User: The target is sex-regulated protein janus-B from Strongyloidea, possibly just one domain of it. How does the starting minibinder sit against it?

Target: MKCFIMSLFRVCSRSAFNTASKFARFSSRPFLVNKAWSHTMPLADVPDVDIDPSGTFKYILIKCTDNSTKEEKHIVRGYYKCHFHADVLKVAREAVGSAFKLKCVGGGRIKHDNAAKDILVYGYSQGYGQADHSISVEILKKRYPDYHITFSNEGY

Starting design: PAPPANLSPGEYDEYLKEEAKRFVRAGDREGMYRYIRRYDGYPREEARRLYESYKRELAEEAQ

Here is the predicted structure of the unmutated complex.
């Protein structure tokens, strides 16, 4: 409940009837009590895969580093509405928050047919370079163990 | 206007995005297709989707 309570308190303080005691009281306590909890999402809880369920879309392979522990893992992100690989990175940063450093280590495209349980990973990013698609496929296979998942270093 | 040399990957994509929007504001569909194909390797169908998406976005911003 701490995350909700902190969020609620900040919203209540922002109701801004301009009493300094309300604002000062709210802002002075949460970080002392919540010091160990301001970093409440461990790296393991960052989803390894977040991709749209159907379509052909740009994807990136990301090295996700926990800023506090320095632990890291690779994660896969891809969204049909994103026209550029940098847009995918922007969405990913907003979703995982500032507790993690996200570095794009290459990109490509994913063709995802959720109904047929088929994923193809291929292509590259002009700006970020080609992802190591074999890494991406191993991650995807763990998330979709009943899928046919392949990659090609060809295409865009 | 080619993207500048030595842009970071994110800066490269942002540069292409702004250039694509410039073509859309000018109503220059075929110019945008040639530009994006040359500098991002966009298939024509994906370039068409990009153009229509930015046209909608810019129209909404102008209201």
């Amino acid at each position: 409940m701490k995350c909700f309570i902190m969020s609620l308190f900040r919203v209540c303080s922002r109701s801004a009837f301009n009493t300094a005691s309300k604002f000062a009281r709210f802002s002075s306590r949460p970080f002392l009590v919540n010091k160990a909890w301001s970093h409440t999402m461990p790296l393991a809880d960052v989803p390894d895969v977040d991709i749209d369920p159907s379509g052909t879309f740009k994807y990136i392979l990301i090295k996700c580093t926990d800023n506090s522990t320095k632990e890291e893992k690779h994660i896969v992100r891809g969204y049909y509405k994103c026209h550029f690989h940098a847009d995918v990175l922007k969405v990913a940063r907003e979703a995982v928050g500032s507790a993690f450093k996200l570095k794009c280590v290459g990109g490509g495209r994913i063709k995802h047919d959720n109904a047929a349980k088929d994923i193809l990973v291929y292509g590259y990013s002009q700006g970020y370079g080609q992802a190591d698609h074999s890494i991406s496929v191993e991650i995807l296979k763990k998330r979709y163990p009943d899928y046919h998942i392949t990659f090609s270093n060809e295409g865009y | 206007p080619a993207p500048p040399a030595n842009l970071s990957p994110g800066e490269y994509d942002e540069y292409l995005k702004e250039e694509a929007k410039r073509f859309v504001r000018a109503g220059d569909r075929e110019g945008m297709y040639r530009y994006i194909r040359r500098y991002d390797g966009y298939p024509r169908e994906e370039a068409r989707r990009l153009y229509e998406s930015y046209k909608r976005e810019l129209a909404e911003e102008a209201q």

Advisor: The 63-residue binder gathers three helices around target H83 and F84. On helix 1, P9 and Y12 meet the target's Q126–Y128 loop, while D13, L16 and K17 lie against F84. Binder D40, on helix 2, and Y42, in the following loop, reach target K58. Helix 3 covers target R109, Y80 and H83. All structures and outcomes here are computed predictions, not measurements.

User: The first step is K17H/G41V. Binder K17 rests on target F84 and forms a salt bridge with D87, while loop residue G41 grazes target Y156. Does this variant represent a predicted improvement in binding?

Advisor: No, a large predicted regression, so the start remains the working design. The variant cannot be placed reliably on the target. Histidine probably gives up the salt bridge, and valine may strain the loop, but their effects cannot be separated.

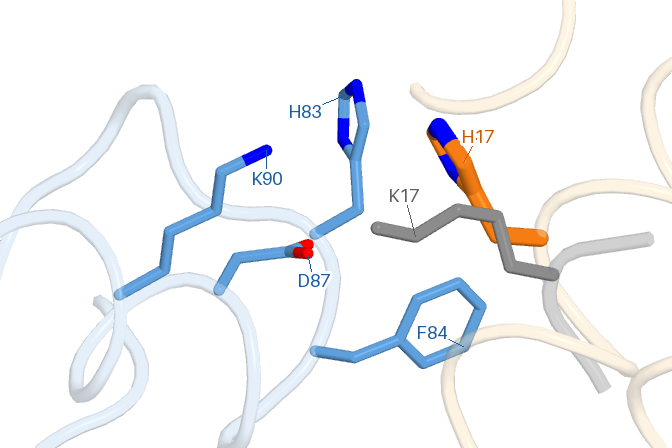
K17H near target F84 and D87, with the old side chain gray, the new one orange and target residues blue. These views use one predicted model apiece and draw its polar contacts as dashes; the description keeps to bonds found in a majority of the models.

User: Binder S53, on helix 3, touches and hydrogen-bonds to target H83. In which direction does S53A push predicted binding?

Advisor: Nowhere; it stays about level in the prediction, and serine is kept. Alanine only brushes H83, and binder D13 loses its hydrogen bond to the target's H85 backbone. The serine hydroxyl appears to contribute little.

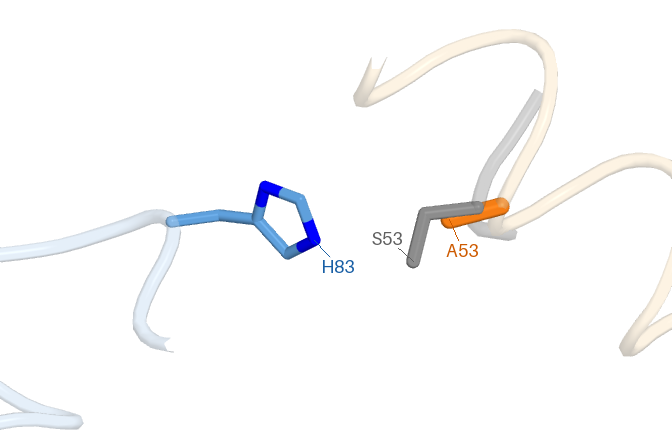
S53A beside target H83.

User: Binder Y39, on helix 2, makes glancing contact with target Q126. Is the binder with Y39S modelled as weaker or stronger?

Advisor: Weaker in the model, so tyrosine stays. Serine skims target Q126 and Y156. These faint contacts do not explain the loss, though the ring may support the binder's own fold.

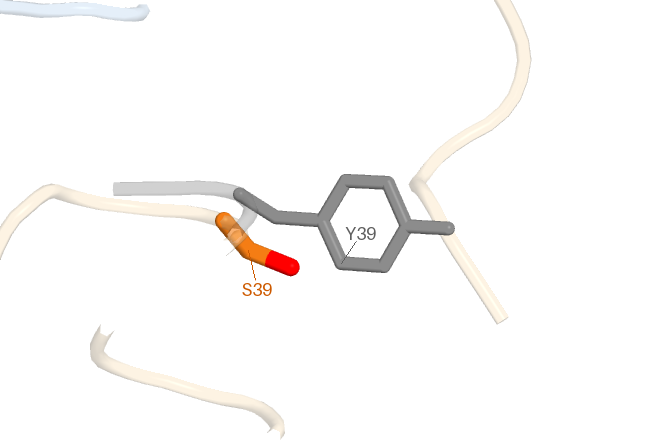
Y39S, with no target residue near enough to draw.

User: The binder's L58, on helix 3, has no consistent contact with the target. Is L58F expected to improve binding?

Advisor: No; predicted binding is neither better nor worse, and leucine remains. Phenylalanine finds no lasting contact either, which probably explains the indifference.

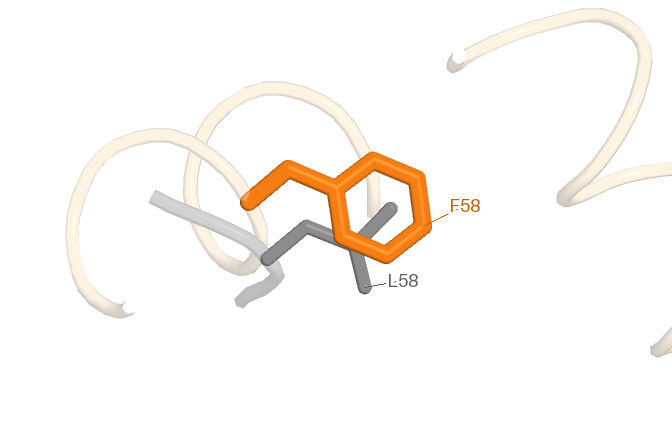
Binder mutation L58F, with no target residue within drawing distance.

User: Binder D40 forms a salt bridge with K58, on a target strand. Which way does D40E move binding in the model?

Advisor: Downward, by prediction, so it is set aside. Glutamate keeps the bridge and even adds packing and hydrogen bonds with target Y156. The contacts do not account for the decline, although holding a longer, more flexible side chain in place may carry a cost.

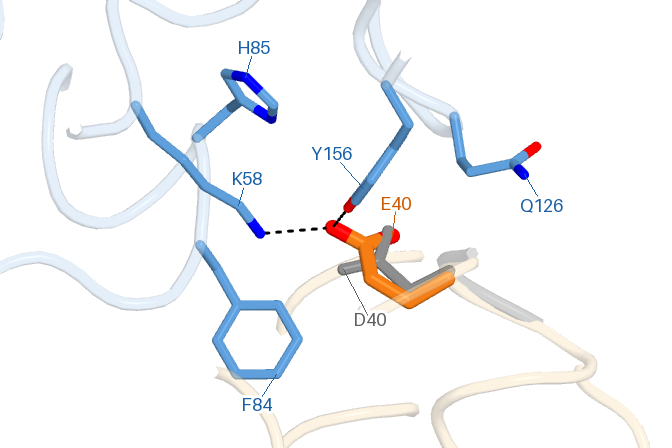
D40E among target K58, F84, H85, Q126 and Y156.

User: Next is L16S/Y42L. Binder L16 leans on target F84, while Y42 lies along target K58 and hydrogen-bonds to the H83 backbone. Weaker or stronger in the prediction?

Advisor: Predicted to be far weaker, with no dependable bound arrangement, so neither mutation is kept. Serine offers F84 little hydrophobic surface, and leucine's side chain cannot hydrogen-bond. Either change could be responsible.

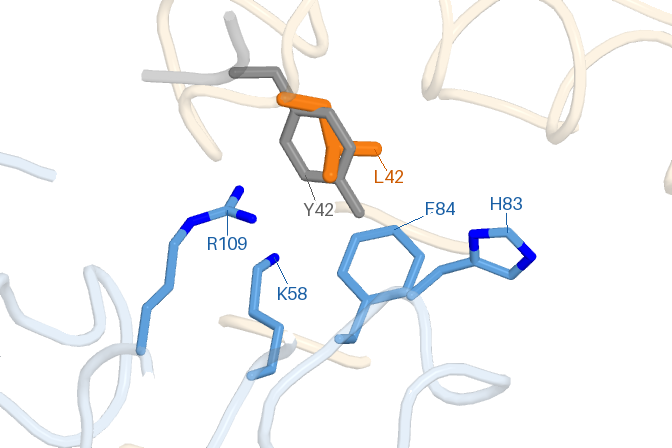
Y42L near target K58, H83, F84 and R109.

User: Binder Y12 rests against target Q126, and E46, on helix 3, forms a salt bridge with target R109. Does Y12H/E46P improve computed binding?

Advisor: No, the computed result is a large regression, and the pair is dropped. Where this variant would sit is uncertain. Proline removes the charge and may distort the helix, while histidine offers a smaller ring, so both are suspects.

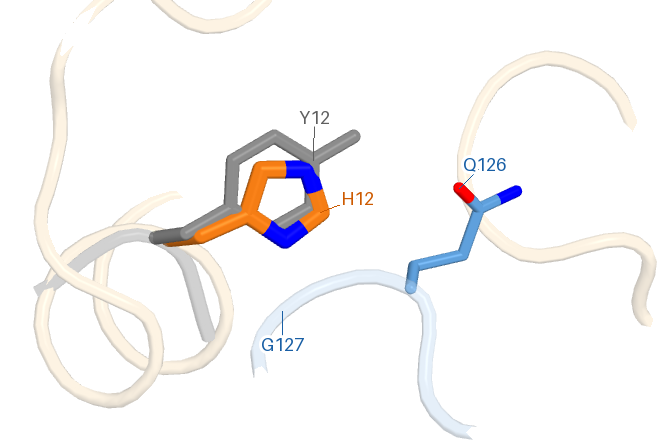
Y12H beside target Q126 and G127.

User: Binder D13 touches target F84 and A86 and hydrogen-bonds to the backbone of H85 and A86. In which direction does D13Y push modelled binding?

Advisor: Sharply upward in the model, and D13Y enters the working design. Tyrosine nestles among target F84, H85, A86, G127 and Y128, hydrogen-bonding to S125 and the backbone of Q126 and G127. Binder I36 now meets F84, and binder E14 no longer sits close to the similarly charged target D87. The likely advantage is a ring that fills the space between two target loops, tipped by a hydroxyl that reaches polar partners.

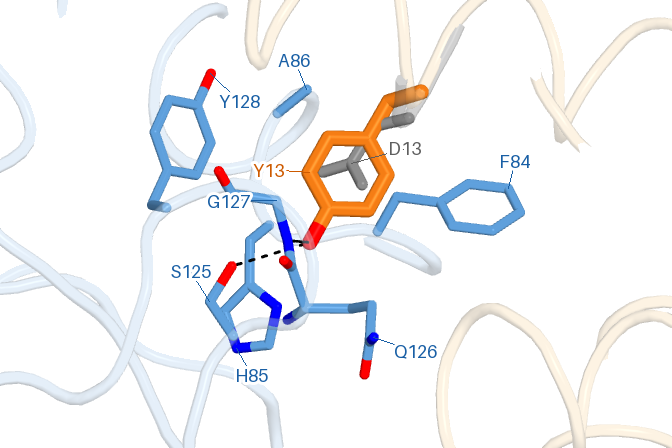
D13Y with target F84–A86 and S125–Y128.

User: Binder I36, on helix 2, now contacts target F84. Is the binder with I36V expected to be weaker or stronger?

Advisor: Weaker, as computed, so isoleucine stays. Valine has no persistent target contact. Binder P43 also loses its contact with target R109, and binder R49 lets go of target Y80. Being one carbon shorter probably leaves valine unable to reach F84.

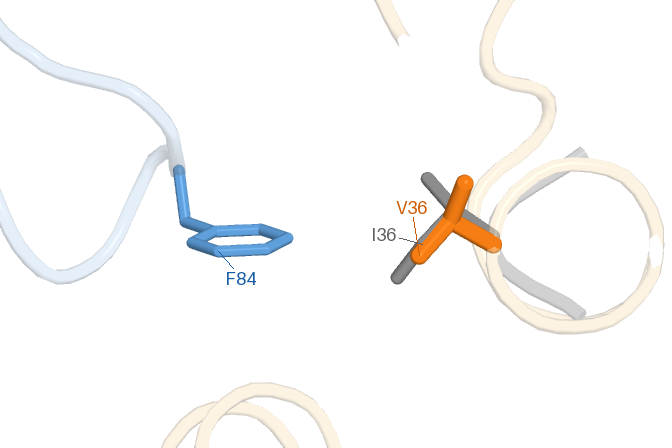
I36V beside target F84.

User: Y12H/Y13H changes binder Y12, which now lies on target Q126 and G127, and Y13, which spans the two target loops. Is that a predicted improvement?

Advisor: No, a severe predicted regression, with no trustworthy placement, and both tyrosines remain. Histidine at 13 is plausibly too short to reproduce tyrosine's hydrogen bonds, though Y12H may share the blame.

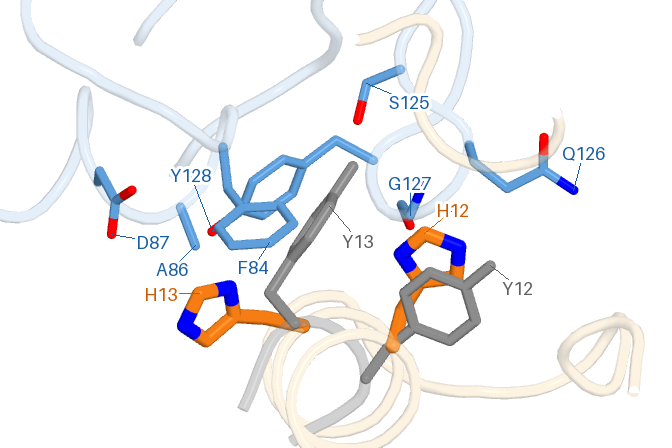
Y12H/Y13H near target F84, A86, D87 and S125–Y128.

User: Binder Y54, on helix 3, only just reaches target F84. Where does Y54F send computed binding?

Advisor: Downward in the prediction, so it is not adopted. Phenylalanine settles against F84, but binder L16 loses its own contact there. The mutation may simply trade a useful contact for a poorer one.

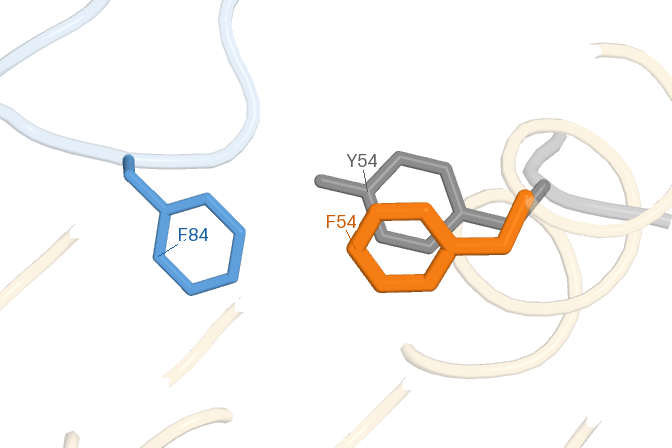
Y54F next to target F84.

User: Binder L50, on helix 3, covers target H83 and F84, and S53 hydrogen-bonds to H83. Weaker or stronger in the model: the binder with L50N/S53L?

Advisor: Much weaker in the model, and the pair is discarded. Both new residues and binder Y54 touch H83, with N50 hydrogen-bonding to it. However, position 50 leaves F84, and binder P43 leaves target R109. Lost hydrophobic cover on F84 is a plausible cause, but neither mutation is isolated here.

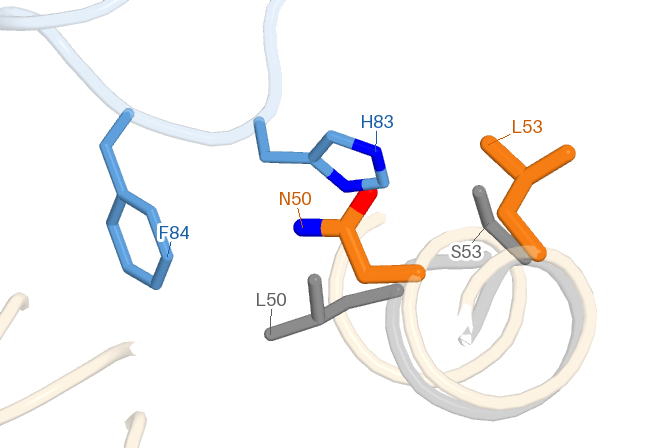
L50N/S53L beside target H83 and F84.

User: K17P/S53K replaces binder K17, which contacts target F84 and D87, and S53, the partner of target H83. Does it represent an improvement in predicted binding?

Advisor: No, a large predicted regression, leaving the working design unchanged. No convincing complex emerges. Proline probably disrupts helix 1 as well as removing the salt bridge, and lysine may fit poorly beside H83.

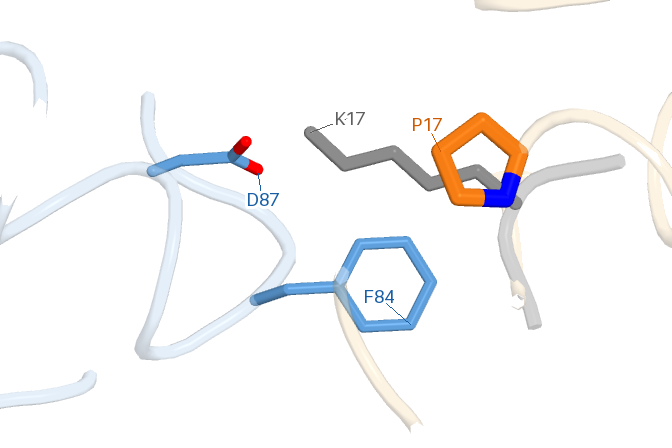
K17P near target F84 and D87, with the variant overlaid on the earlier design's pose.

User: Binder L50 sits against target H83 and F84. In which direction does L50F alone push expected binding?

Advisor: Downward, as modelled, so leucine is retained. Phenylalanine contacts target C82 and H83 but misses F84. Binder Y54 gains contact with H83, while binder K17 slips off F84. Since asparagine also missed F84, this site seems to need leucine's shape as well as its hydrophobicity.

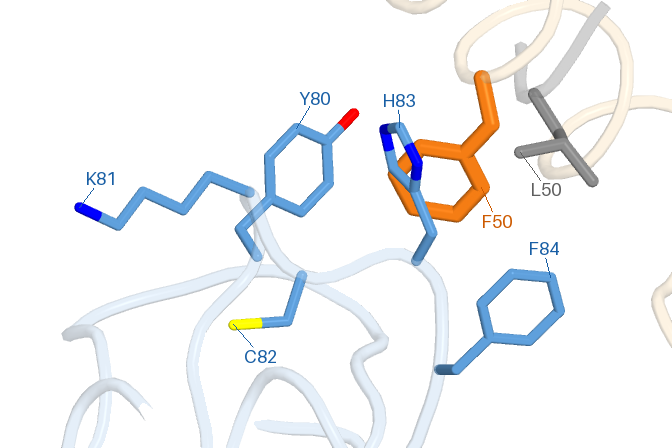
L50F alongside target Y80–F84.

User: Binder E46 pairs with the positive charge of target R109, and S53 hydrogen-bonds to target H83. Is E46K/S53T predicted to bind more weakly or more strongly?

Advisor: Far more weakly, by prediction, and neither mutation carries forward. K46 instead touches target Y80 and hydrogen-bonds to the target's T56 backbone. T53 hardly reaches H83, which gains a hydrogen bond from binder Y42. Reversing the charge near R109 is the likelier cause, given that S53A was tolerated, but threonine's branching could also matter.

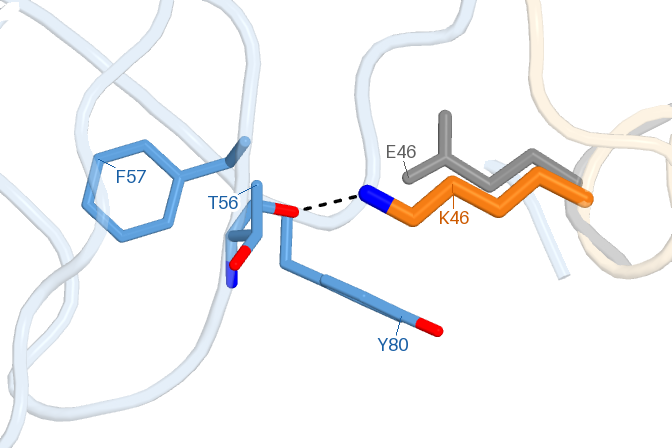
E46K near target T56, F57 and Y80, with the old binder overlaid on the new pose.

User: Binder Y13 links target F84–A86 with S125–Y128. Does Y13Q improve modelled binding?

Advisor: No, the model shows a large regression, so Y13 stays. Glutamine touches F84 and A86 and hydrogen-bonds to the A86 backbone, but loses the S125–Y128 loop. Binder I36 also leaves F84. This resembles the original aspartate, suggesting that a polar group is not enough without tyrosine's bulk and reach.

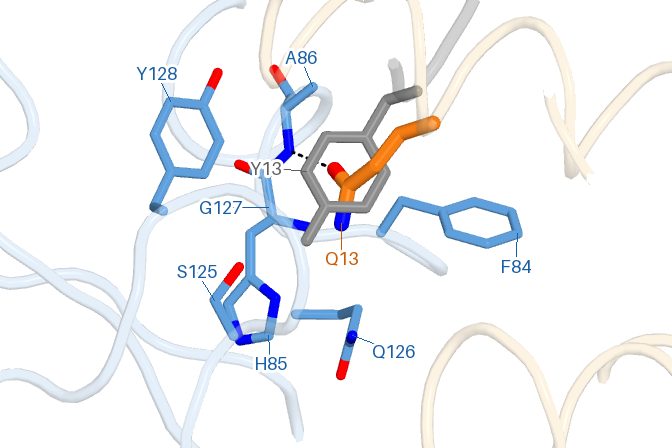
Y13Q with target F84–A86 and S125–Y128.

User: Binder G31, on helix 2, has no regular target contact. Y42 currently lies against target K58 and H83, hydrogen-bonding to K58 and the H83 backbone. Which way does G31A/Y42Q push predicted binding?

Advisor: Upward in the prediction, and both mutations join D13Y in the working design. A31 stays off the interface, while Q42 keeps contact with K58 and the bond to the H83 backbone. Binder D40 loses its salt bridge to K58, and P43 its contact with target R109, so the contacts do not readily explain the gain. Alanine may steady the helix, or glutamine may suit this polar patch, but neither can be credited alone.

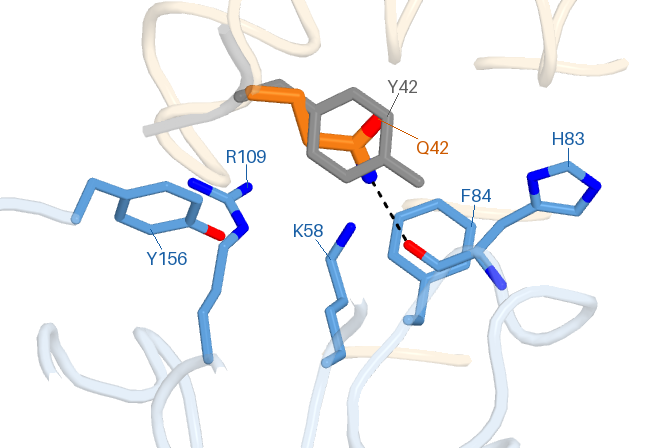
Y42Q among target K58, H83, F84, R109 and Y156.

User: Binder Y39 lightly brushes target Q126, and E46 now forms salt bridges with target K58 and R109. Weaker or stronger, as computed: the binder with Y39G/E46I?

Advisor: Computed to be far weaker, with no reliable position on the target, so the pair is rejected. Isoleucine cannot pair with those positive charges, and glycine may loosen helix 2. Y39S also did worse, so both mutations could contribute.

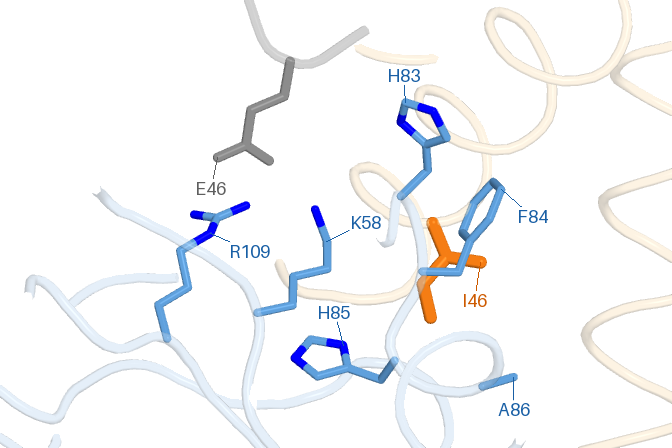
E46I near target K58, H83, F84 and R109, with the variant overlaid on the earlier design's pose.

User: Which design comes out best overall, and what does this target want from a binder?

Advisor: The best is D13Y/G31A/Y42Q, predicted to bind far better than the start, with a confidently modelled interface.

Final design: PAPPANLSPGEYYEYLKEEAKRFVRAGDREAMYRYIRRYDGQPREEARRLYESYKRELAEEAQ

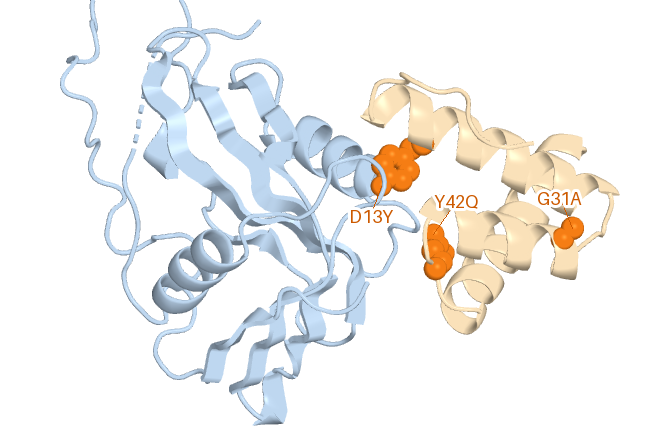
The final complex, with the target pale blue, the binder pale orange and the side chains changed by D13Y/G31A/Y42Q as orange spheres.

Above all, the predictions favor tyrosine at binder position 13, with its ring between the target's F84–A86 and S125–Y128 segments and its hydroxyl available for hydrogen bonds. They also favor closely fitted aliphatic side chains around target F84, supplied by binder L16, I36 and L50. Around that core, they favor complementary charges, with binder K17 facing target D87 and binder E46 facing target K58 and R109. The evidence for L16, K17 and E46 comes only from paired mutations.

Glutamine at binder position 42, bonded to the target's H83 backbone, is favored together with alanine at 31. Binder Y39, D40 and Y54 fare better than their tested replacements, and Y12 is prudent to keep against target Q126, whereas S53A and L58F make little difference. The predictions argue against shortening residue 13, pulling side chains away from target F84, or using combinations that remove salt bridges while putting proline or glycine into helices.